# Reading the interface of a minibinder

The target is a DUF4269 domain-containing protein from Epilithonimonas.

Target sequence: MNFLNLEYLKNGSEVQKRIFQVLENHQIFQKLKTYNPILAGTFPIEINIEGSDLDIILETDDFEILKKLLIIEFQDQEQFSINLIEINDVESLVCKFQLEEFLVELFAQDRPTHLQNAYLHMIKEFEILEREGDEFRRKIIELKEQGFKTEPAFAKLLGLSGDPHVELLKY

Starting binder sequence: QKEIEKKLAELEKKLEKYIEKNPKEFLQFSEGSFLAFAHKFAKEQGFSKSFIRAIPDDKFDKKLIAFDLEMKEIIKSQ

Structure prediction before any mutation:
Amino acid sequence: MNFLNLEYLKNGSEVQKRIFQVLENHQIFQKLKTYNPILAGTFPIEINIEGSDLDIILETDDFEILKKLLIIEFQDQEQFSINLIEINDVESLVCKFQLEEFLVELFAQDRPTHLQNAYLHMIKEFEILEREGDEFRRKIIELKEQGFKTEPAFAKLLGLSGDPHVELLKY
Amino acid sequence: QKEIEKKLAELEKKLEKYIEKNPKEFLQFSEGSFLAFAHKFAKEQGFSKSFIRAIPDDKFDKKLIAFDLEMKEIIKSQ
């Protein structure tokens, strides 16, 4: 499965086809092309629940220019917000807005998108879902509906101790 | 000051030549994505980060550049 582009959405689930349509209609990946966008999170690997966000990760070495682009392109969208934050001493940008029925979250760091934690976790989680099968998938979704975040839910079912975000990548 | 104006003119010529060779790509940019592309393009052409950040955003304005290209076409057709 190639998650580095959106082609897999075209022939995916009904919600995945809808996501492809929404992202193409608004030219989201085209507008963000300079920043090597990847769709990450739960929709690509089909463990989304009610209220799941569209998570798009970006690579930038210039947060000021990215911020200008995001304001120019998206400031008129409902619930638009943009924040420069620091996560574990790593400068990050978080931008959120409503796009049709989806809440979009853009997350940018000065790292290649295929090396960001969101991508690495998604790939590991996909590999586990393919190996374990449909019953495991249902249990992950059930835990998430009870309020577990994704990585803690995987750690619980796999019997991993410690920080789920660290231990899951080792698995 | 004179050095900055010479560098800006050099960058503008390089960007214009790129656009003339890639008209379909230029048309596909939005205003924001062109701004981001132009900054990346200038960096790839060897201009320093400090110089690029000092350039007014209107020098990378897609609408103004598109208008200038249309004017050249009108003049050429006369």

Every structure here, and every gain, loss or lack of change in binding, is computed rather than measured.

## The binder's third helix and its surroundings

Does binding rise with glutamate in place of the binder's Ser33 and threonine in place of its His39?

Prediction: No, it falls sharply. In the starting design, our incumbent, Ser33 rests against target Lys31 and His39 against target Ile65. Glutamate might seem a natural partner for lysine, but the new design has no reliable bound pose in which to check.

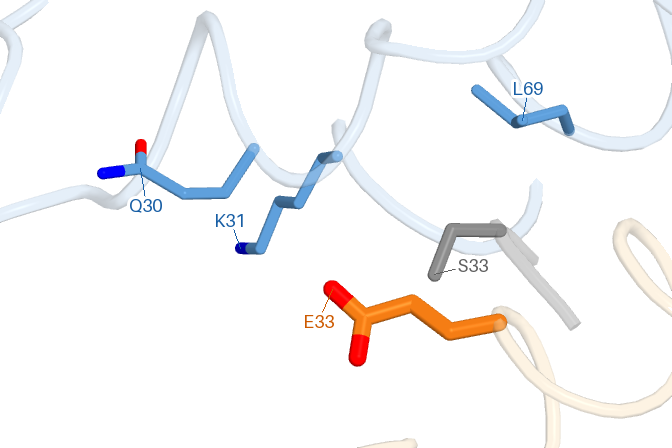
Glutamate in place of Ser33, overlaid on the incumbent's pose, with the old side chain gray, the new one orange and target Gln30, Lys31 and Leu69 blue. Each close-up shows one of several predicted models, with close polar atoms joined by dashes; the discussion ignores those that don't recur across predictions.

Do methionine in place of Ser33 and glycine in place of Lys43 leave binding unchanged?

Prediction: No, binding goes down. The incumbent's Lys43 forms a salt bridge with target Asp61, which glycine cannot supply, and methionine may crowd target Lys31. With the new pose uncertain, either could be responsible.

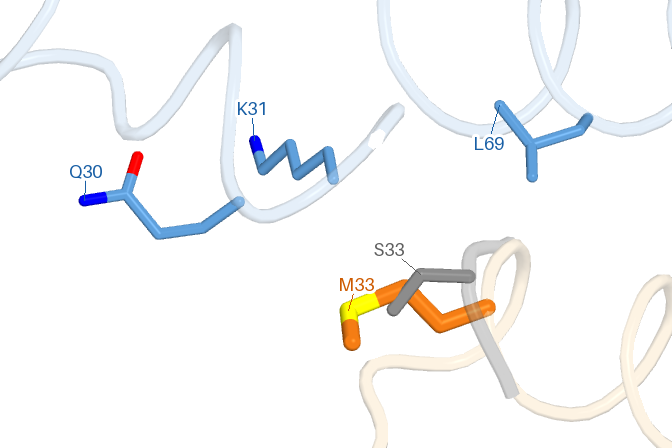
Methionine in place of Ser33, near target Gln30, Lys31 and Leu69.

True or false: aspartate in place of Leu35 and lysine in place of Arg53 would cost some binding?

Prediction: True, much is lost. Leu35 lies along target Lys68, and Arg53 pairs with target Asp62. No dependable pose emerges, perhaps because aspartate removes hydrophobic surface, or because lysine lacks arginine's reach.

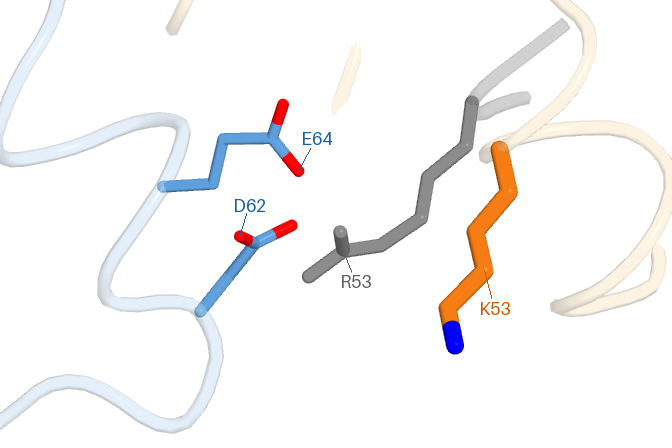
Lysine in place of Arg53, overlaid on the incumbent's pose beside target Asp62 and Glu64.

Does methionine in place of Ser33, with valine in place of Ala36, damage binding?

Prediction: It does; binding suffers badly. These small residues fit against target Lys31 (Ser33) and target Thr34 and Tyr35 (Ala36). Enlarging both may hold the helix off the surface, although the new placement is too uncertain to tell.

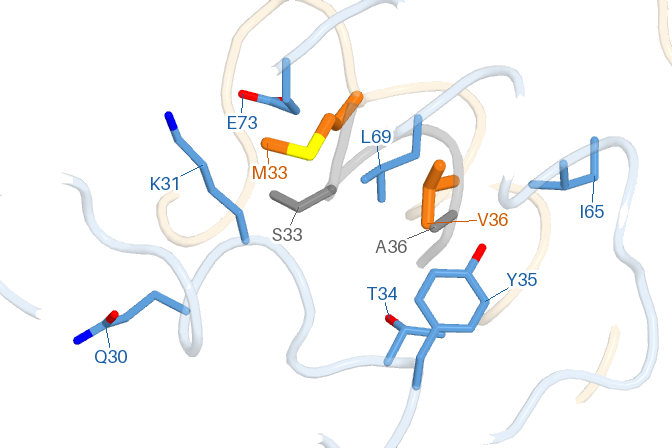
Valine in place of Ala36 and methionine in place of Ser33, overlaid on the incumbent's pose near target Lys31, Thr34 and Tyr35.

Should we expect arginine in place of Ser30 and histidine in place of Arg53 to leave binding intact, or change it?

Prediction: Change it, much for the worse. Ser30, in a loop, touches target Lys31 and hydrogen-bonds to target Glu73. The design finds no clear pose: arginine may be too long here, and mostly neutral histidine is unlikely to keep Arg53's bridge to target Asp62.

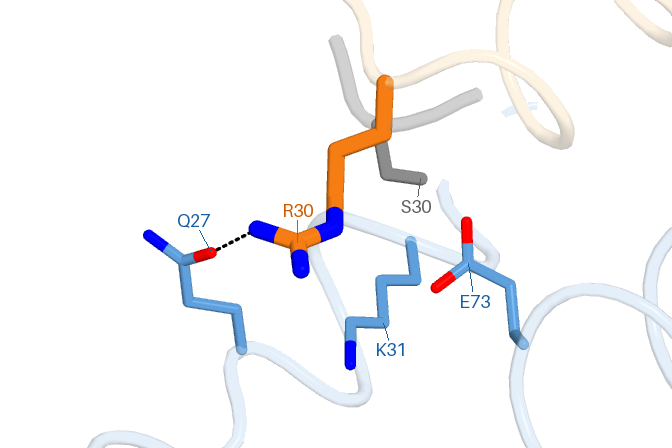
Arginine in place of Ser30, near target Gln27, Lys31 and Glu73.

What happens to binding with lysine in place of Glu25 and asparagine in place of Lys40?

Prediction: It gets weaker. Glu25 has no lasting target contact, while Lys40 leans on target Thr34. Asparagine may fall short of that threonine, but the pose is unresolved and the charge reversal could also matter.

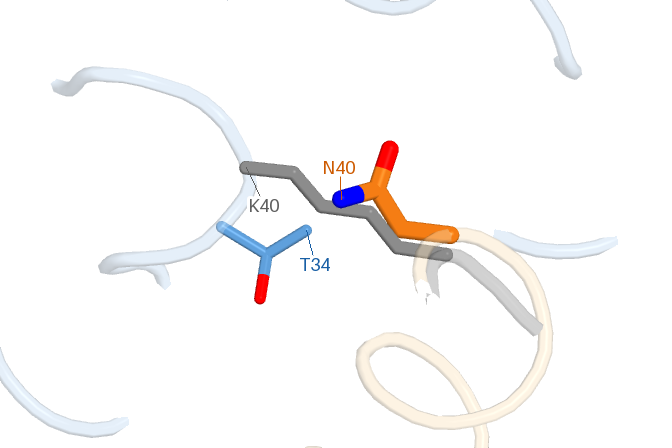
Asparagine in place of Lys40, near target Thr34.

Does binding rise with serine in place of Glu31 and tyrosine in place of Arg53?

Prediction: No, it falls steeply. Glu31 only grazes target Ile72 and Glu73, so losing the charge facing target Asp62 seems the likelier cause, though there is no trustworthy pose to confirm it.

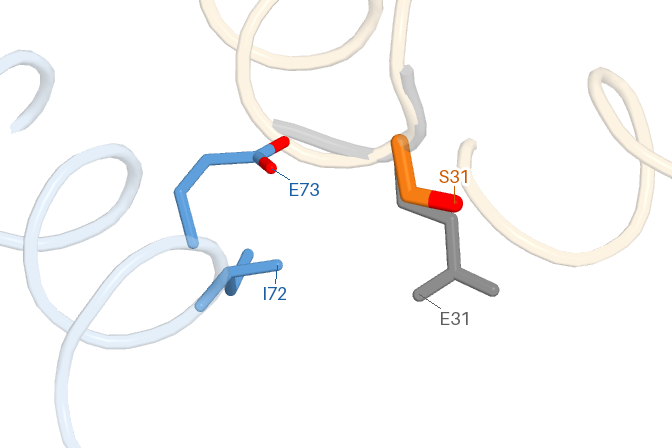
Serine in place of Glu31, near target Ile72 and Glu73.

Do tryptophan in place of Gly32 and glycine in place of Asp57 leave binding unchanged?

Prediction: No, binding goes far down. Gly32 hydrogen-bonds through its backbone to target Glu73, a close approach that probably leaves no room for tryptophan. Glycine at 57 also removes the acid paired with target Lys68. No convincing complex results, and the starting design remains the incumbent.

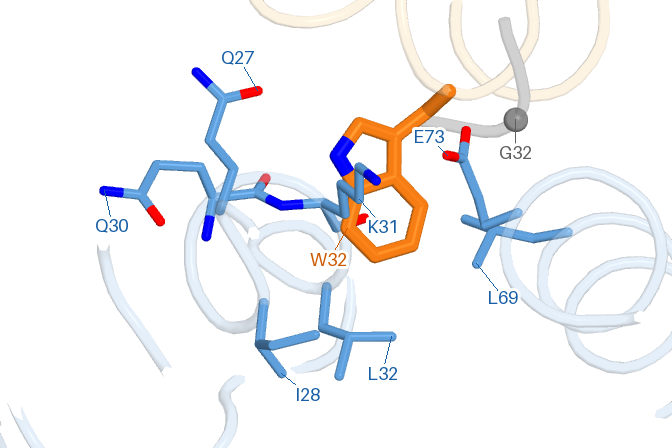
Tryptophan in place of Gly32, overlaid on the incumbent's pose near target Lys31, Leu69 and Glu73.

## Around target Asp62, Ile65 and Lys68

True or false: serine in place of Ala38 and tyrosine in place of the binder's Asp68 would cost some binding?

Prediction: False; the design gains binding and becomes the incumbent. Neither position steadily contacts the target, before or after. Elsewhere, target Lys68 trades binder Asp57 for salt bridges with binder Asp58 and Asp61, and Ala36 loses touch with target Thr34. The benefit appears indirect and cannot be assigned to either replacement alone.

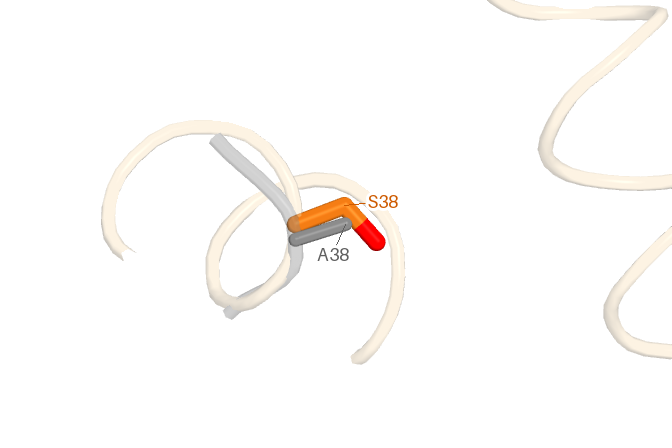
Serine in place of Ala38, with no target residue close enough to show.

Does tyrosine in place of His39, with arginine in place of Pro56, damage binding?

Prediction: It does, severely. In the new incumbent, both original residues nestle against target Ile65, and His39 also hydrogen-bonds to target Asp62. The larger side chains may spoil that fit, but their placement is unreliable.

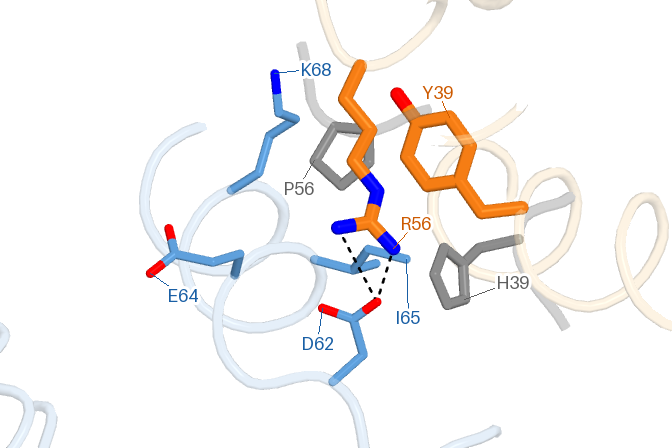
Arginine in place of Pro56 and tyrosine in place of His39, near target Asp62, Glu64, Ile65 and Lys68.

Should we expect tyrosine in place of Phe37 and leucine in place of the binder's Asp61 to leave binding intact, or change it?

Prediction: Leave it roughly intact, so the incumbent stays. Either ring at 37 just brushes target Thr34. Leucine exchanges the salt bridge to target Lys68 for packing against it, and Ala36 regains target Thr34. That particular bridge therefore seems replaceable.

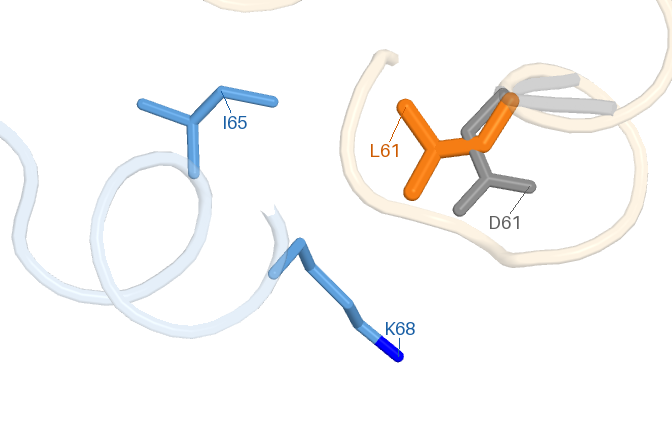
Leucine in place of binder Asp61, near target Ile65 and Lys68.

What happens with aspartate in place of Pro56 and tryptophan in place of the binder's Ile65?

Prediction: Binding gets much weaker. Pro56 sits on target Ile65, near the acidic target Glu64, which could repel aspartate. Tryptophan adds bulk where binder Ile65 hardly reaches target Ile72. Without a settled pose, both explanations stay open.

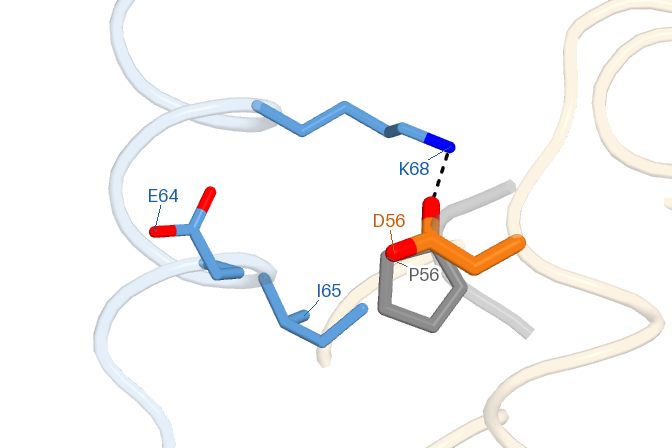
Aspartate in place of Pro56, near target Glu64, Ile65 and Lys68.

Does binding rise with threonine in place of Ser30 and tyrosine in place of His39?

Prediction: No, it drops a long way. Threonine keeps a hydroxyl for target Glu73 but adds a methyl group, while tyrosine may again fit poorly against target Asp62 and Ile65. The pose is too doubtful to separate these effects.

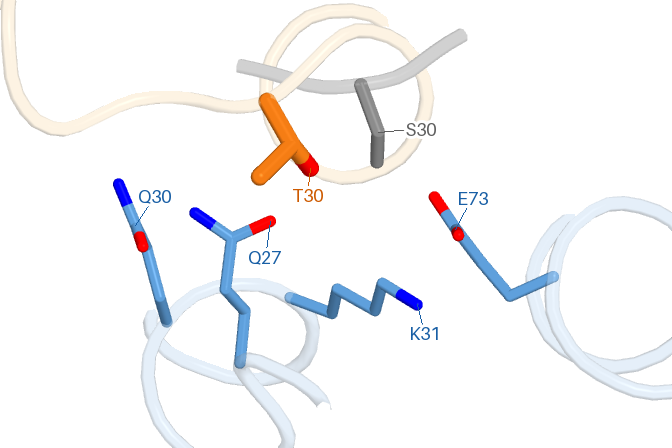
Threonine in place of Ser30, near target Gln27, Gln30, Lys31 and Glu73.

Do lysine in place of Pro56 and threonine in place of the binder's Asp61 leave binding unchanged?

Prediction: No, binding goes up, and both replacements are carried forward. Lys56 keeps proline's contact with target Ile65 and adds a salt bridge to target Asp62, packing against target Glu64 and a backbone hydrogen bond with target Lys68. Thr61 only skims that lysine, giving up the salt bridge, while Ala36 recovers target Thr34. A positive charge beside the target's acids plausibly explains the gain, though it is not tested alone.

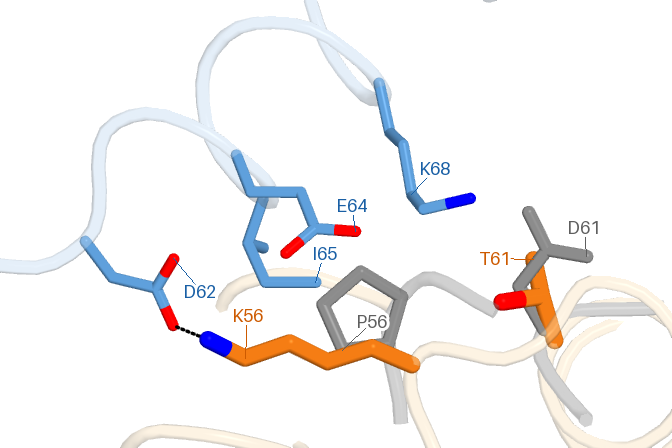
Lysine in place of Pro56 and threonine in place of binder Asp61, near target Asp62, Glu64, Ile65 and Lys68.

True or false: tyrosine in place of both His39 and Lys59 would cost some binding?

Prediction: True, a great deal is lost. The incumbent's His39 touches target Ile65, whereas Lys59 has no regular target partner. Every design with Tyr39 loses its defined pose, whatever the accompanying replacement, which suggests that the larger ring does not fit.

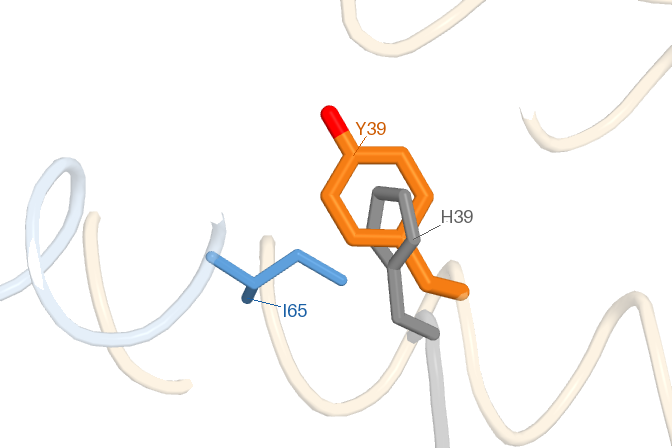
Tyrosine in place of His39, near target Ile65.

## The binder's second and third helices

Does valine in place of Glu25, with methionine in place of Leu35, damage binding?

Prediction: It doesn't; binding is about stable, and the incumbent is kept. Met35 extends leucine's contact with target Lys68 to target Ile65 and Leu69. Meanwhile, Val25 loses a faint touch on target Lys33 and Ala36 slips from target Thr34, so gains and losses may cancel.

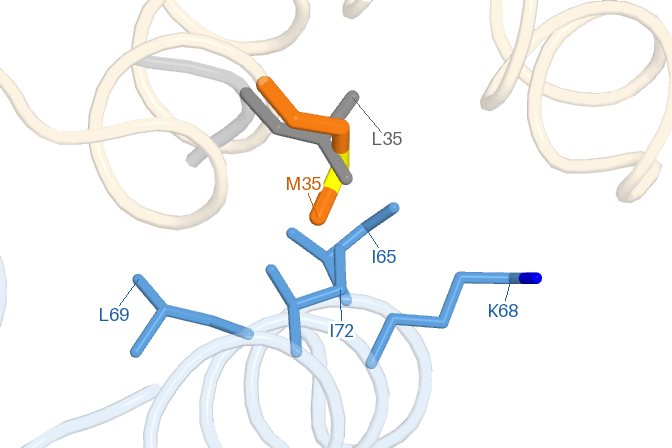
Methionine in place of Leu35, near target Ile65, Lys68, Leu69 and Ile72.

Should we expect leucine in place of Gln28 and asparagine in place of Gln45 to leave binding intact, or change it?

Prediction: Change it, for the better, giving a new incumbent. Leu28 settles against target Gln30, which glutamine scarcely reaches. Position 45 makes no steady contact in either form, so the added packing is the likelier, though unproven, cause.

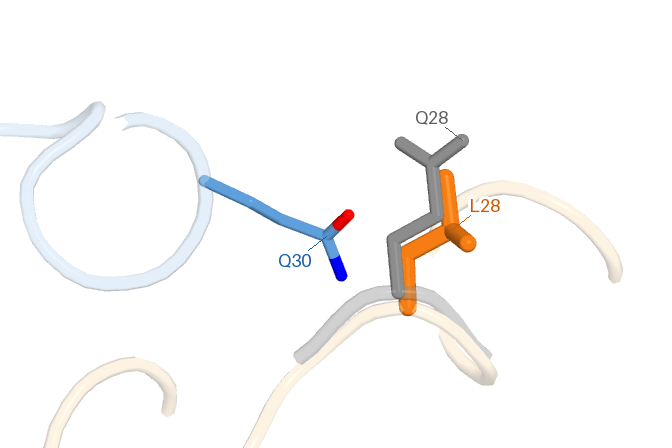
Leucine in place of Gln28, near target Gln30.

## The whole interface

This last incumbent is the best design overall and is predicted to bind far better than the start. It carries Leu28, Ser38, Asn45, Lys56, Thr61 and Tyr68, and its interface is modelled with confidence.

Final binder sequence: QKEIEKKLAELEKKLEKYIEKNPKEFLLFSEGSFLAFSHKFAKENGFSKSFIRAIKDDKFTKKLIAFYLEMKEIIKSQ

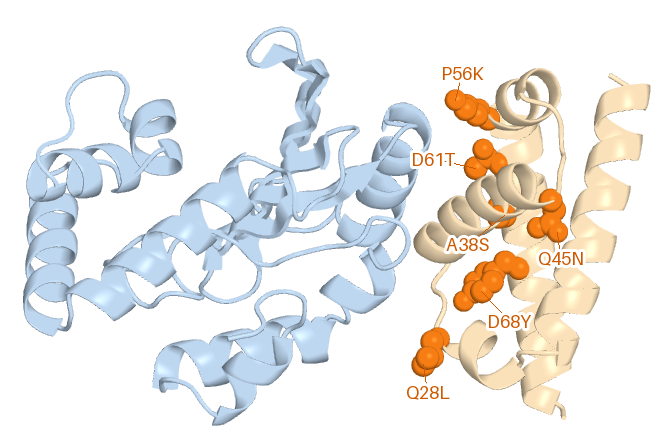
The final complex, with the target pale blue, the binder pale orange and side chains that differ from the start as orange spheres.

What, then, does this target want? The predictions favor small residues where the binder comes closest: Ser30 and Gly32 hydrogen-bonding to target Glu73, Ser33 against target Lys31, and Ala36 against target Thr34 and Tyr35. Around them, they favor leucine at 28 on target Gln30, leucine or methionine at 35 along target Lys68, histidine at 39 on target Ile65, and lysine at 40 on target Thr34.

They also favor complementary charges: Lys43 for target Asp61, Lys56 for target Asp62, and Asp58 for target Lys68. Arg53 seems worth keeping, since every design replacing it fares much worse, although it is not among the final contacts.

Because replacements come in pairs, the warnings are inferences. The predictions discourage bulk at binder positions 30, 32, 33 and 36, aspartate at 35 or 56 and, most consistently, tyrosine at 39.